# Nanobody substitutions against a DUF4864 domain-containing protein

The target was a DUF4864 domain-containing protein from Alphaproteobacteria.

Target sequence: MQKINSFLKYSLIILFLSFKVEASVLSDKDEGDIINVVKLQLEAFQQDDFETAYSFASPIIKQIFKNADEFKRMVKSGYQAVYRPKSVNFGPVELIDGVPVLIVYLVDPDGIFVTATYTMQKQDNGEWLINGCILNKAVSDEI

Starting nanobody, numbered sequentially rather than by an antibody scheme: QVQLQESGGGLVQAGGSLRLSCAASGNTKFVAEMGWYRQAPGKEREFVAAIFPGDATEYADSVKGRFTISRDNAKNTVYLQMNSLKPEDTAVYYCASIYFGYWGQGTQVTVSS

Predicted starting complex, target first:
Amino acid sequence: MQKINSFLKYSLIILFLSFKVEASVLSDKDEGDIINVVKLQLEAFQQDDFETAYSFASPIIKQIFKNADEFKRMVKSGYQAVYRPKSVNFGPVELIDGVPVLIVYLVDPDGIFVTATYTMQKQDNGEWLINGCILNKAVSDEI
Amino acid sequence: QVQLQESGGGLVQAGGSLRLSCAASGNTKFVAEMGWYRQAPGKEREFVAAIFPGDATEYADSVKGRFTISRDNAKNTVYLQMNSLKPEDTAVYYCASIYFGYWGQGTQVTVSS
């Protein structure tokens, strides 16, 4: 009886962690929260509110860019499509190789179509933060 | 899926040098933003260096001027050249695919006084 209970306890912990990481299906709430975080960061960029924009960055990014001013310089120098997009269309929330991502379809300041892939990280407290943003010019960037 | 394999760790005397390597395999579209982190016993993992598209680099203040991150995109390999090593550089060094959160297994660096 005790051995079976101990085994079930360890098995439940292991299975719970494995399912949460590998078999995690994003809930409708998770998808909404992910979209909202990215939307709020894009809005913060429009207002040049880099403290708020920086607050949505994940811990791994904050270790690289130690304050909002460093984050600002990185965004303005390399991420113009998300800093000053001419248009923003939110695409799907997906799991890519087990990583939660949001696809955003942008037009950059030069009129080029850009796909932004936001990689997302759920914190221990349930908050969603932005781990990265990969910009790719679309195949149809001849516009 | 990405796998990251660190190498080049070891024991070195203070003032010495080591070069760490991190080879990436699998879907290499996930390794455009790479970095090195380290964790000493009883301490939190801390940022060391990162390299971004266009070879832009960032360094922790404690390693600036002593460490250099570089990469060879043809080999999908990131390097950390560590010069003028100090005992406080002793740690397990981890390679990371920053945006996707992939981590290597770590390589021990020990700097003796």

Every structure and every effect on binding described here was predicted by computation, not measured.

## 1. E58D

Substituting E58D in CDR2 made the design rank far worse. The binder's Glu58 had rested against target Ile64 and Phe65, close to the like charge of target Glu70. With aspartate, the complex could not be modelled reliably, so there were no new contacts to compare. Plausibly, the shorter side chain gave up nonpolar contact while keeping the unfavorable charge.

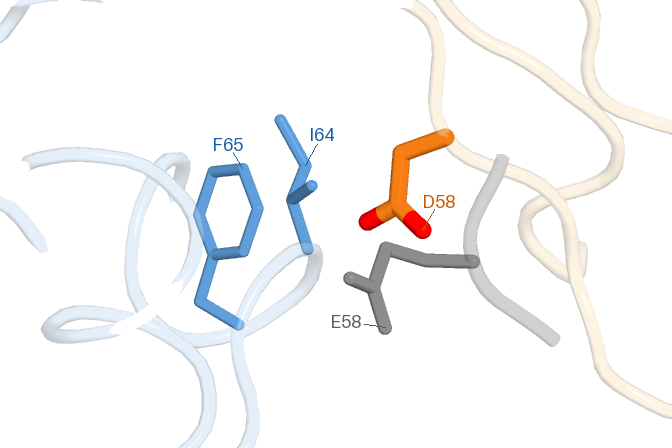
E58D is shown with target Ile64 and Phe65, with the old side chain in gray, the new one in orange and target residues in blue. The close-ups each come from a single predicted structure, whose polar contacts are dashed; only those that persist from model to model count as bonds in the text.

## 2. F100D

F100D, in CDR3, ranked far worse than the starting design. The binder's Phe100 had lain across Val99, Thr119 and Ile134 on the target's strands, and the variant had no dependable binding geometry. Burying a carboxylate on such a largely nonpolar surface is costly, which likely added to the loss of the ring.

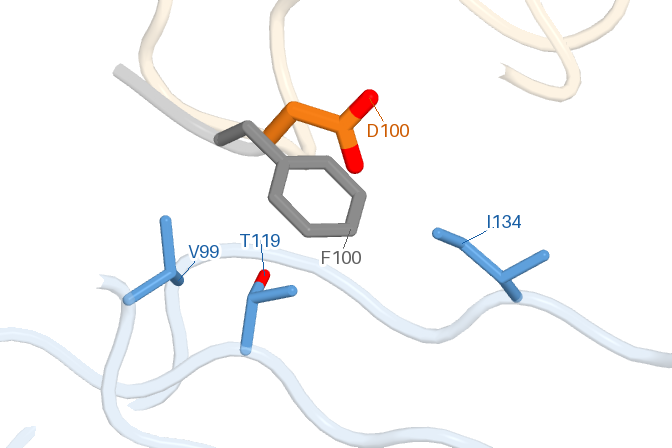
F100D is shown with target Val99, Thr119 and Ile134.

## 3. F30V

With F30V in CDR1, the ranking stayed about the same. The binder's Phe30 had only grazed target Ile96, and valine made no lasting contact, suggesting that the ring contributed little.

Elsewhere, binder Lys29 reached target Ile134, and binder Glu58 traded its proximity to target Glu70 for a salt bridge with Arg73. Binder Tyr99 lost target Ile61 and Tyr79 but hydrogen-bonded to the Thr117 backbone. The starting design remained the baseline.

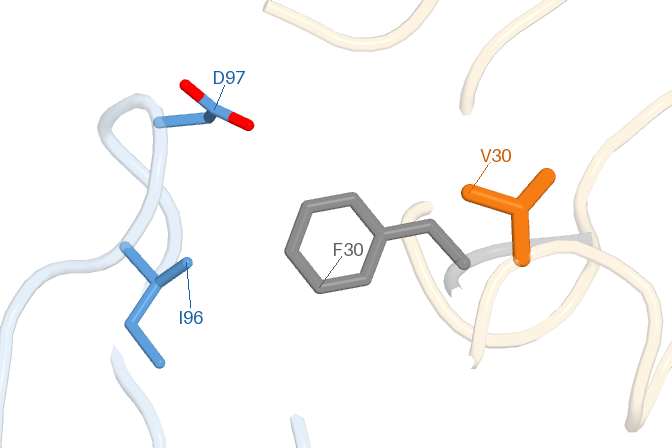
F30V is shown with target Ile96 and Asp97.

## 4. V31R and Y99A

The pairing of V31R in CDR1 with Y99A in CDR3 ranked better and became the baseline. Neither valine nor arginine at binder position 31 touched the target consistently.

The binder's Tyr99 had contacted target Ile61, Gly132, Cys133 and Ile134, hydrogen-bonded to Tyr79, and bonded through its backbone to Thr119 and Asn131. Ala99 kept just the backbone bond to Thr119 and the contacts with Gly132 and Ile134. Meanwhile, binder Glu33 gained a hydrogen bond to the backbone of target Cys133. A smaller residue may have let the loops settle against that strand, but neither substitution was tested alone, so neither could take the credit.

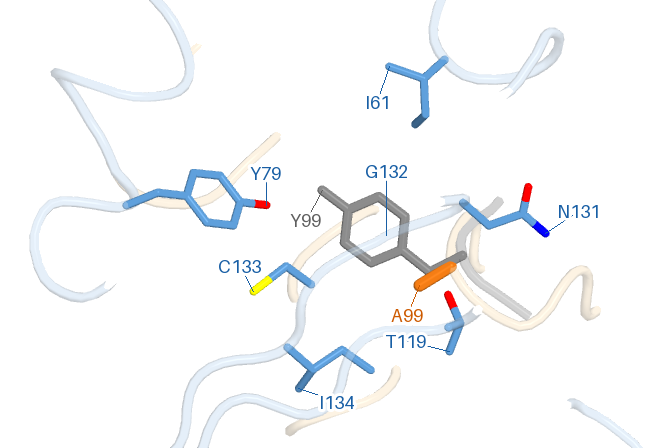
Y99A is shown with target Ile61, Tyr79, Thr119 and the stretch from Asn131 to Ile134.

## 5. F100W

The F100W variant ranked worse. Tryptophan covered the same target residues as phenylalanine did in the new baseline: Ile96, Val99, Val101, Thr119 and Ile134.

Binder Ile98 gained target Ile60, but binder Lys29 lost target Asn136, binder Pro53 lost target Gly78, and the bond from binder Glu33 to target Cys133 disappeared. The larger ring may have shifted the nanobody without finding new partners of its own.

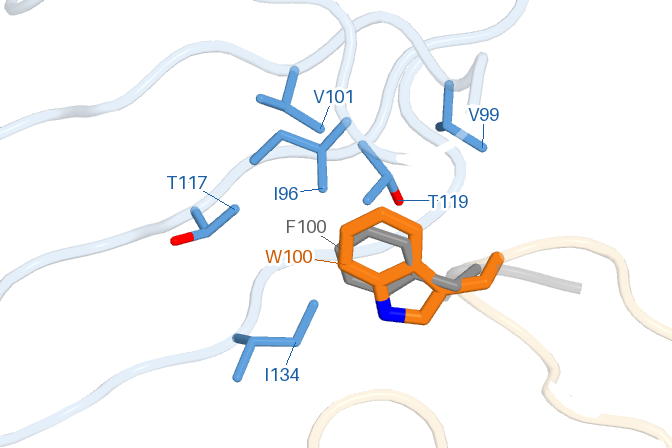
F100W is shown with target Ile96, Val99, Val101, Thr117, Thr119 and Ile134.

## 6. F52V

F52V, in CDR2, ranked far worse. The binder's Phe52 had nestled among target Ile64, Phe65 and Met74, whereas valine merely brushed Tyr79. Valine is hydrophobic too, but was probably too short to reach this patch.

The binder also lost its contacts with target Gly78 and Asn136. New ones with target Asp97 and Ile134 evidently did not compensate.

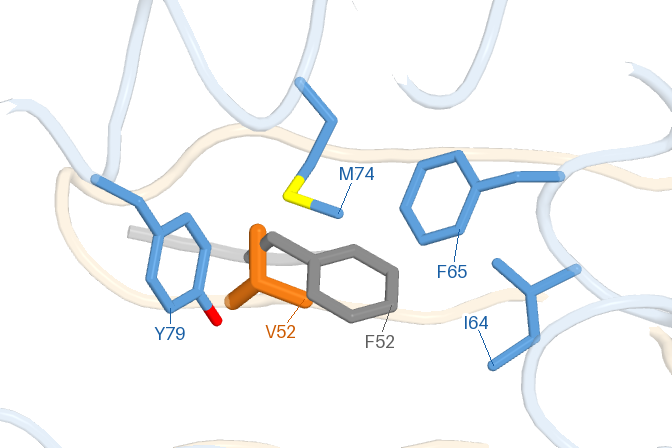
F52V is shown with target Ile64, Phe65, Met74 and Tyr79.

## 7. F52W and Y102L

Together, F52W and the CDR3 substitution Y102L ranked far worse. The binder's Trp52 kept target Ile64 and Phe65 but lost Met74. Binder Leu102, lacking a hydroxyl, gave up the hydrogen bond to target Asp97 and found no steady partner.

Binder Pro53 left target Gly78 and Tyr79, and binder Glu33 lost its bond to target Cys133. Binder Tyr37, Ile98 and Trp103 all picked up target Ile60, suggesting a shifted pose. The bulkier ring, the missing hydrogen bond or both could have been responsible.

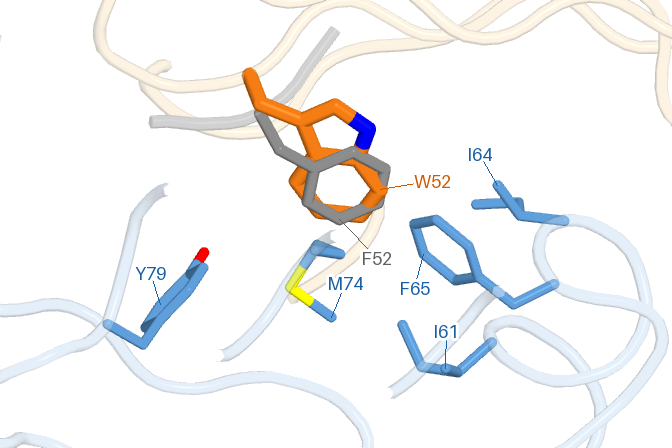
F52W is shown with target Ile61, Ile64, Phe65, Met74 and Tyr79.

## 8. E58Q

With E58Q, the design ranked far better, and the substitution was carried forward. The binder's Gln58 preserved the contacts with target Ile64 and Phe65 and formed a hydrogen bond to Glu70. Nearer the strands, contact with target Ile134 passed from binder Phe100 to Glu33.

Glutamine has glutamate's reach, but its neutral amide can donate a hydrogen bond. The likely gain was a repulsion turned into an attraction. That reading also fitted E58D, which kept the charge and lost the reach.

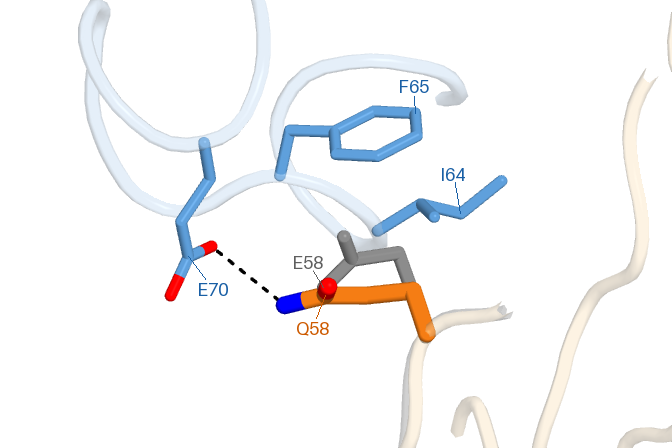
E58Q is shown with target Ile64, Phe65 and Glu70.

## 9. A56Y

A56Y, in CDR2, ranked better and joined the baseline. The binder's Ala56 had touched only target Met74. Tyrosine kept that contact and extended to Phe65 and to the helical residues Arg73 and Ser77.

A flat ring with a polar tip suits a surface that mixes hydrophobic and polar side chains. With no other contacts changing, the added coverage was the simplest explanation.

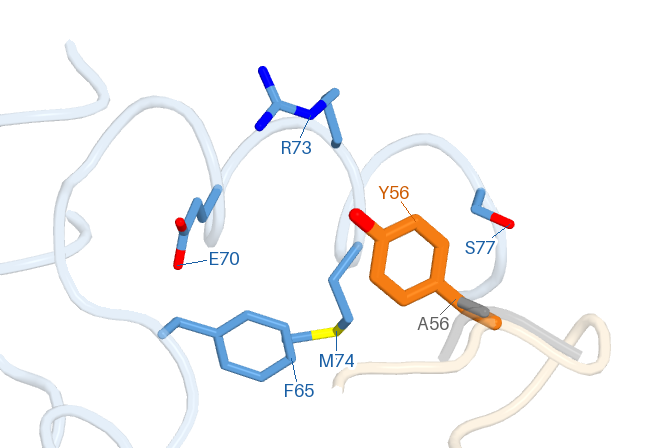
A56Y is shown with target Phe65, Glu70, Arg73, Met74 and Ser77.

## 10. F30Y

F30Y left the ranking essentially unchanged. The binder's Phe30 had made only glancing contact with target Ile134, while Tyr30 hydrogen-bonded to Asp97. Binder Tyr102 also leaned against target Asp97, and framework Phe47 lost target Gln63.

A hydrogen bond at an interface's edge often just replaces one with water, which may explain the lack of benefit. The baseline kept Phe30.

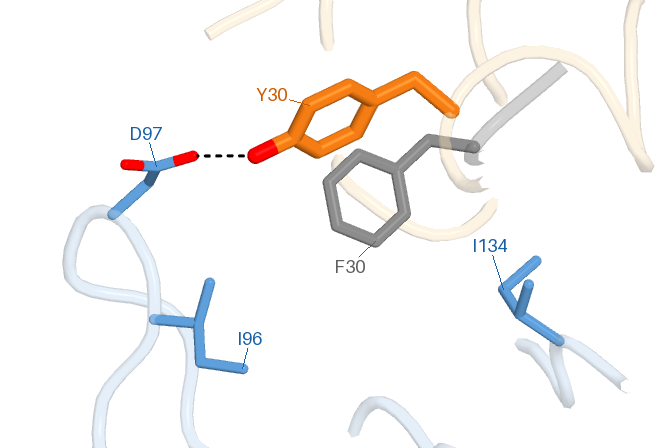
F30Y is shown with target Ile96, Asp97 and Ile134.

## 11. F52I

The design carrying F52I ranked far worse. In this baseline, the binder's Phe52 touched target Ile64, Phe65, Met74 and Tyr79, and isoleucine retained only Met74. Target Ile134 switched from binder Glu33 back to Phe100.

Like valine, isoleucine branches next to the backbone. That compact shape apparently could not stand in for the ring.

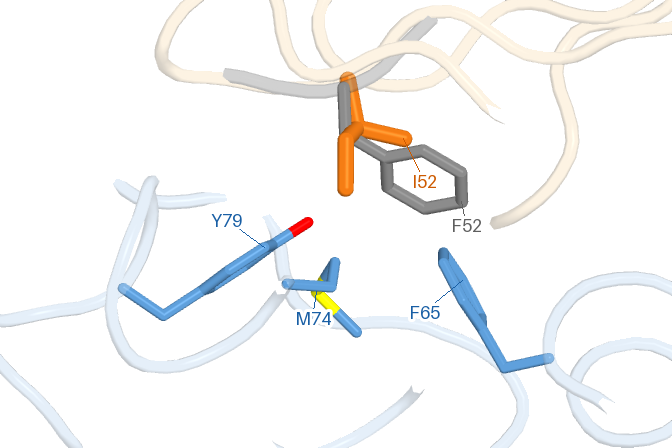
F52I is shown with target Phe65, Met74 and Tyr79, with the old binder superimposed on the new pose.

## 12. F52L and P53L

Combining F52L with P53L gave a variant that ranked worse. The binder's Leu52 held target Phe65 and Met74 but not Ile64 or Tyr79. Binder Leu53 kept proline's contact with target Tyr79 and exchanged Gly78 for Leu135.

The binder gained contacts with target Ile60 and Asp97, while its Ala99 lost target Gly132 and its Phe100 lost target Val101. The extra bulk at position 53 may have unsettled the fit, though its effect could not be separated from the loss of the neighboring ring.

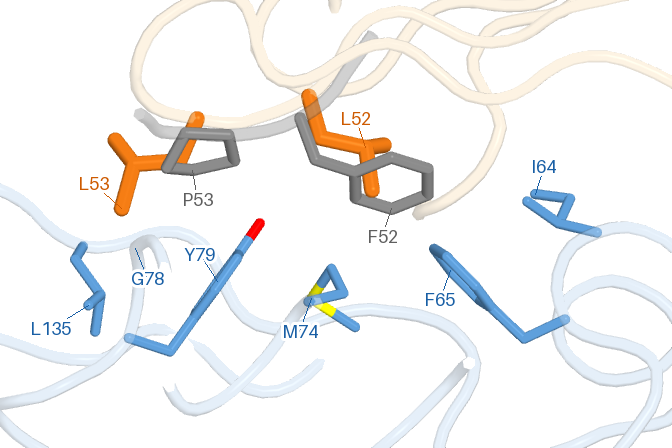
F52L and P53L are shown with target Ile64, Phe65, Met74, Gly78, Tyr79 and Leu135.

## 13. F30Y and F52M

F30Y together with F52M ranked about level with the baseline, which stayed in place. This time the binder's Tyr30 rested against target Ile134, which Phe30 had only skimmed. Binder Met52 kept target Phe65 and Met74 while losing Ile64 and Tyr79.

Since F30Y alone had been neutral, methionine appeared to be tolerated. Its partners were the same as leucine's, so those contacts did not explain the difference. A long, flexible, unbranched chain may have fitted the space more easily, or P53L may have caused the earlier drop.

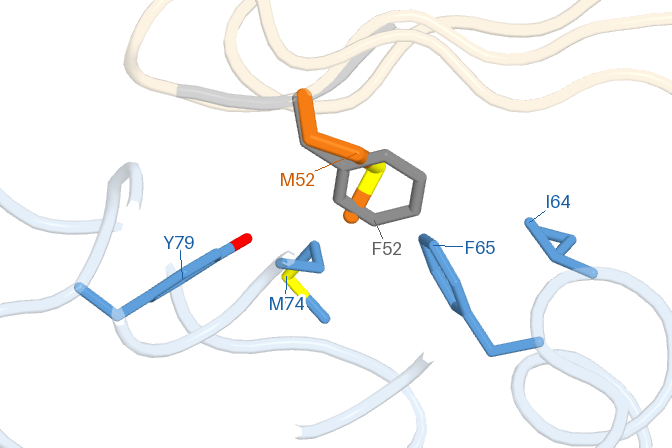
F52M is shown with target Ile64, Phe65, Met74 and Tyr79.

## 14. P53A

P53A made no real difference to the ranking and was not kept. The binder's Ala53 retained proline's contacts with target Gly78 and Tyr79 and added a backbone hydrogen bond to Tyr79.

Binder Ala32 and Phe100 gained target Ile134, while contacts with target Gln63, Val101 and Gly132 were lost. These changes seemed to balance out, and proline's rigidity did not appear essential.

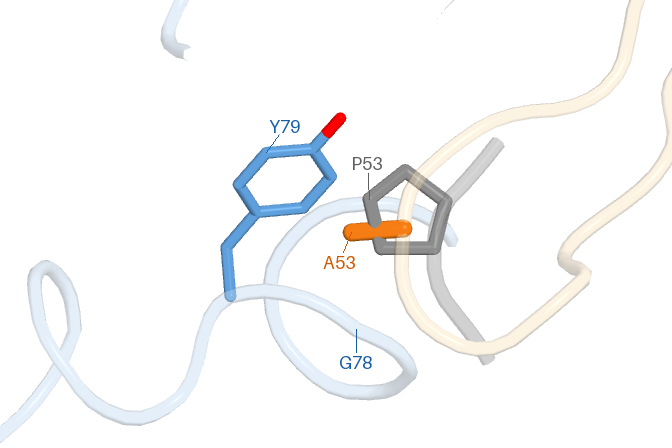
P53A is shown with target Gly78 and Tyr79.

## 15. F100G

F100G ranked worse than the baseline. The binder's Phe100 had covered target Ile96, Val99, Val101 and Thr119, whereas glycine scarcely reached Val99.

Binder Phe30 moved onto target Ile96, and hydrogen bonds to target Asp97 came from binder Gln1 and Asn27 in place of Tyr102. These apparently could not replace the ring's hydrophobic contact. The drop was smaller than with aspartate on an earlier baseline, consistent with a gap costing less than a buried charge.

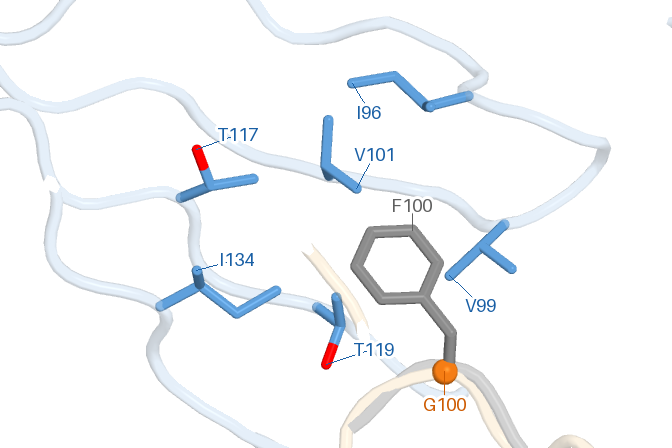
F100G is shown with target Ile96, Val99, Val101, Thr117, Thr119 and Ile134.

## What the target wants from a binder

The best design was variant 9, carrying V31R, A56Y, E58Q and Y99A. It ranked far better than the start, and its interface was predicted with confidence.

Final sequence: QVQLQESGGGLVQAGGSLRLSCAASGNTKFRAEMGWYRQAPGKEREFVAAIFPGDYTQYADSVKGRFTISRDNAKNTVYLQMNSLKPEDTAVYYCASIAFGYWGQGTQVTVSS

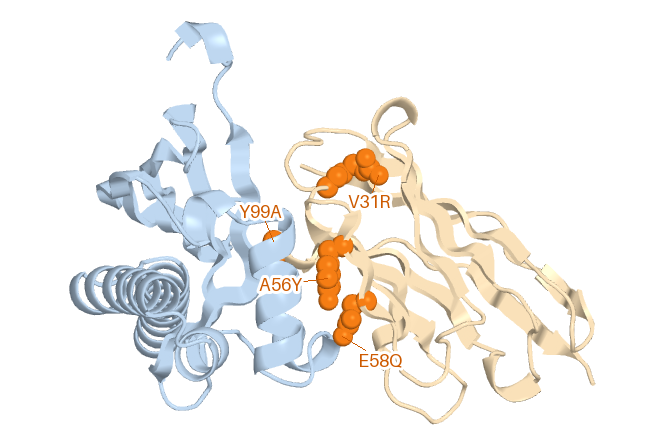
The final complex is shown with the target in pale blue, the binder in pale orange and the side chains that differ from the start as orange spheres.

Around target Ile64, Phe65 and Met74, the predictions favored phenylalanine at binder position 52, with methionine apparently acceptable. Beside it, they favored tyrosine at 56 to cover the helix, and a neutral hydrogen-bond donor, glutamine, at 58 facing target Glu70. Proline or alanine at 53 suited target Gly78 and Tyr79.

On the target's strands, the predictions favored phenylalanine at binder position 100, over target Ile96, Val99, Val101 and Thr119. Alanine at 99 kept the backbone bond to target Thr119, though its benefit was seen only alongside Arg31.

The final model also had binder Glu33 bonded to target Tyr79 and the Cys133 backbone, binder Asp61 paired with target Lys66, and binder Tyr102 bonded to target Asp97. Binder Phe47, Ala50 and Ile98 surrounded target Ile64. None of these was tested alone, and the substitutions tried at position 30 mattered little.

The predictions argued against an acidic residue at binder position 58, valine or isoleucine at 52, and aspartate, glycine or tryptophan at 100. Overall, they favored hydrophobic side chains sized to each patch, with a polar partner facing target Glu70.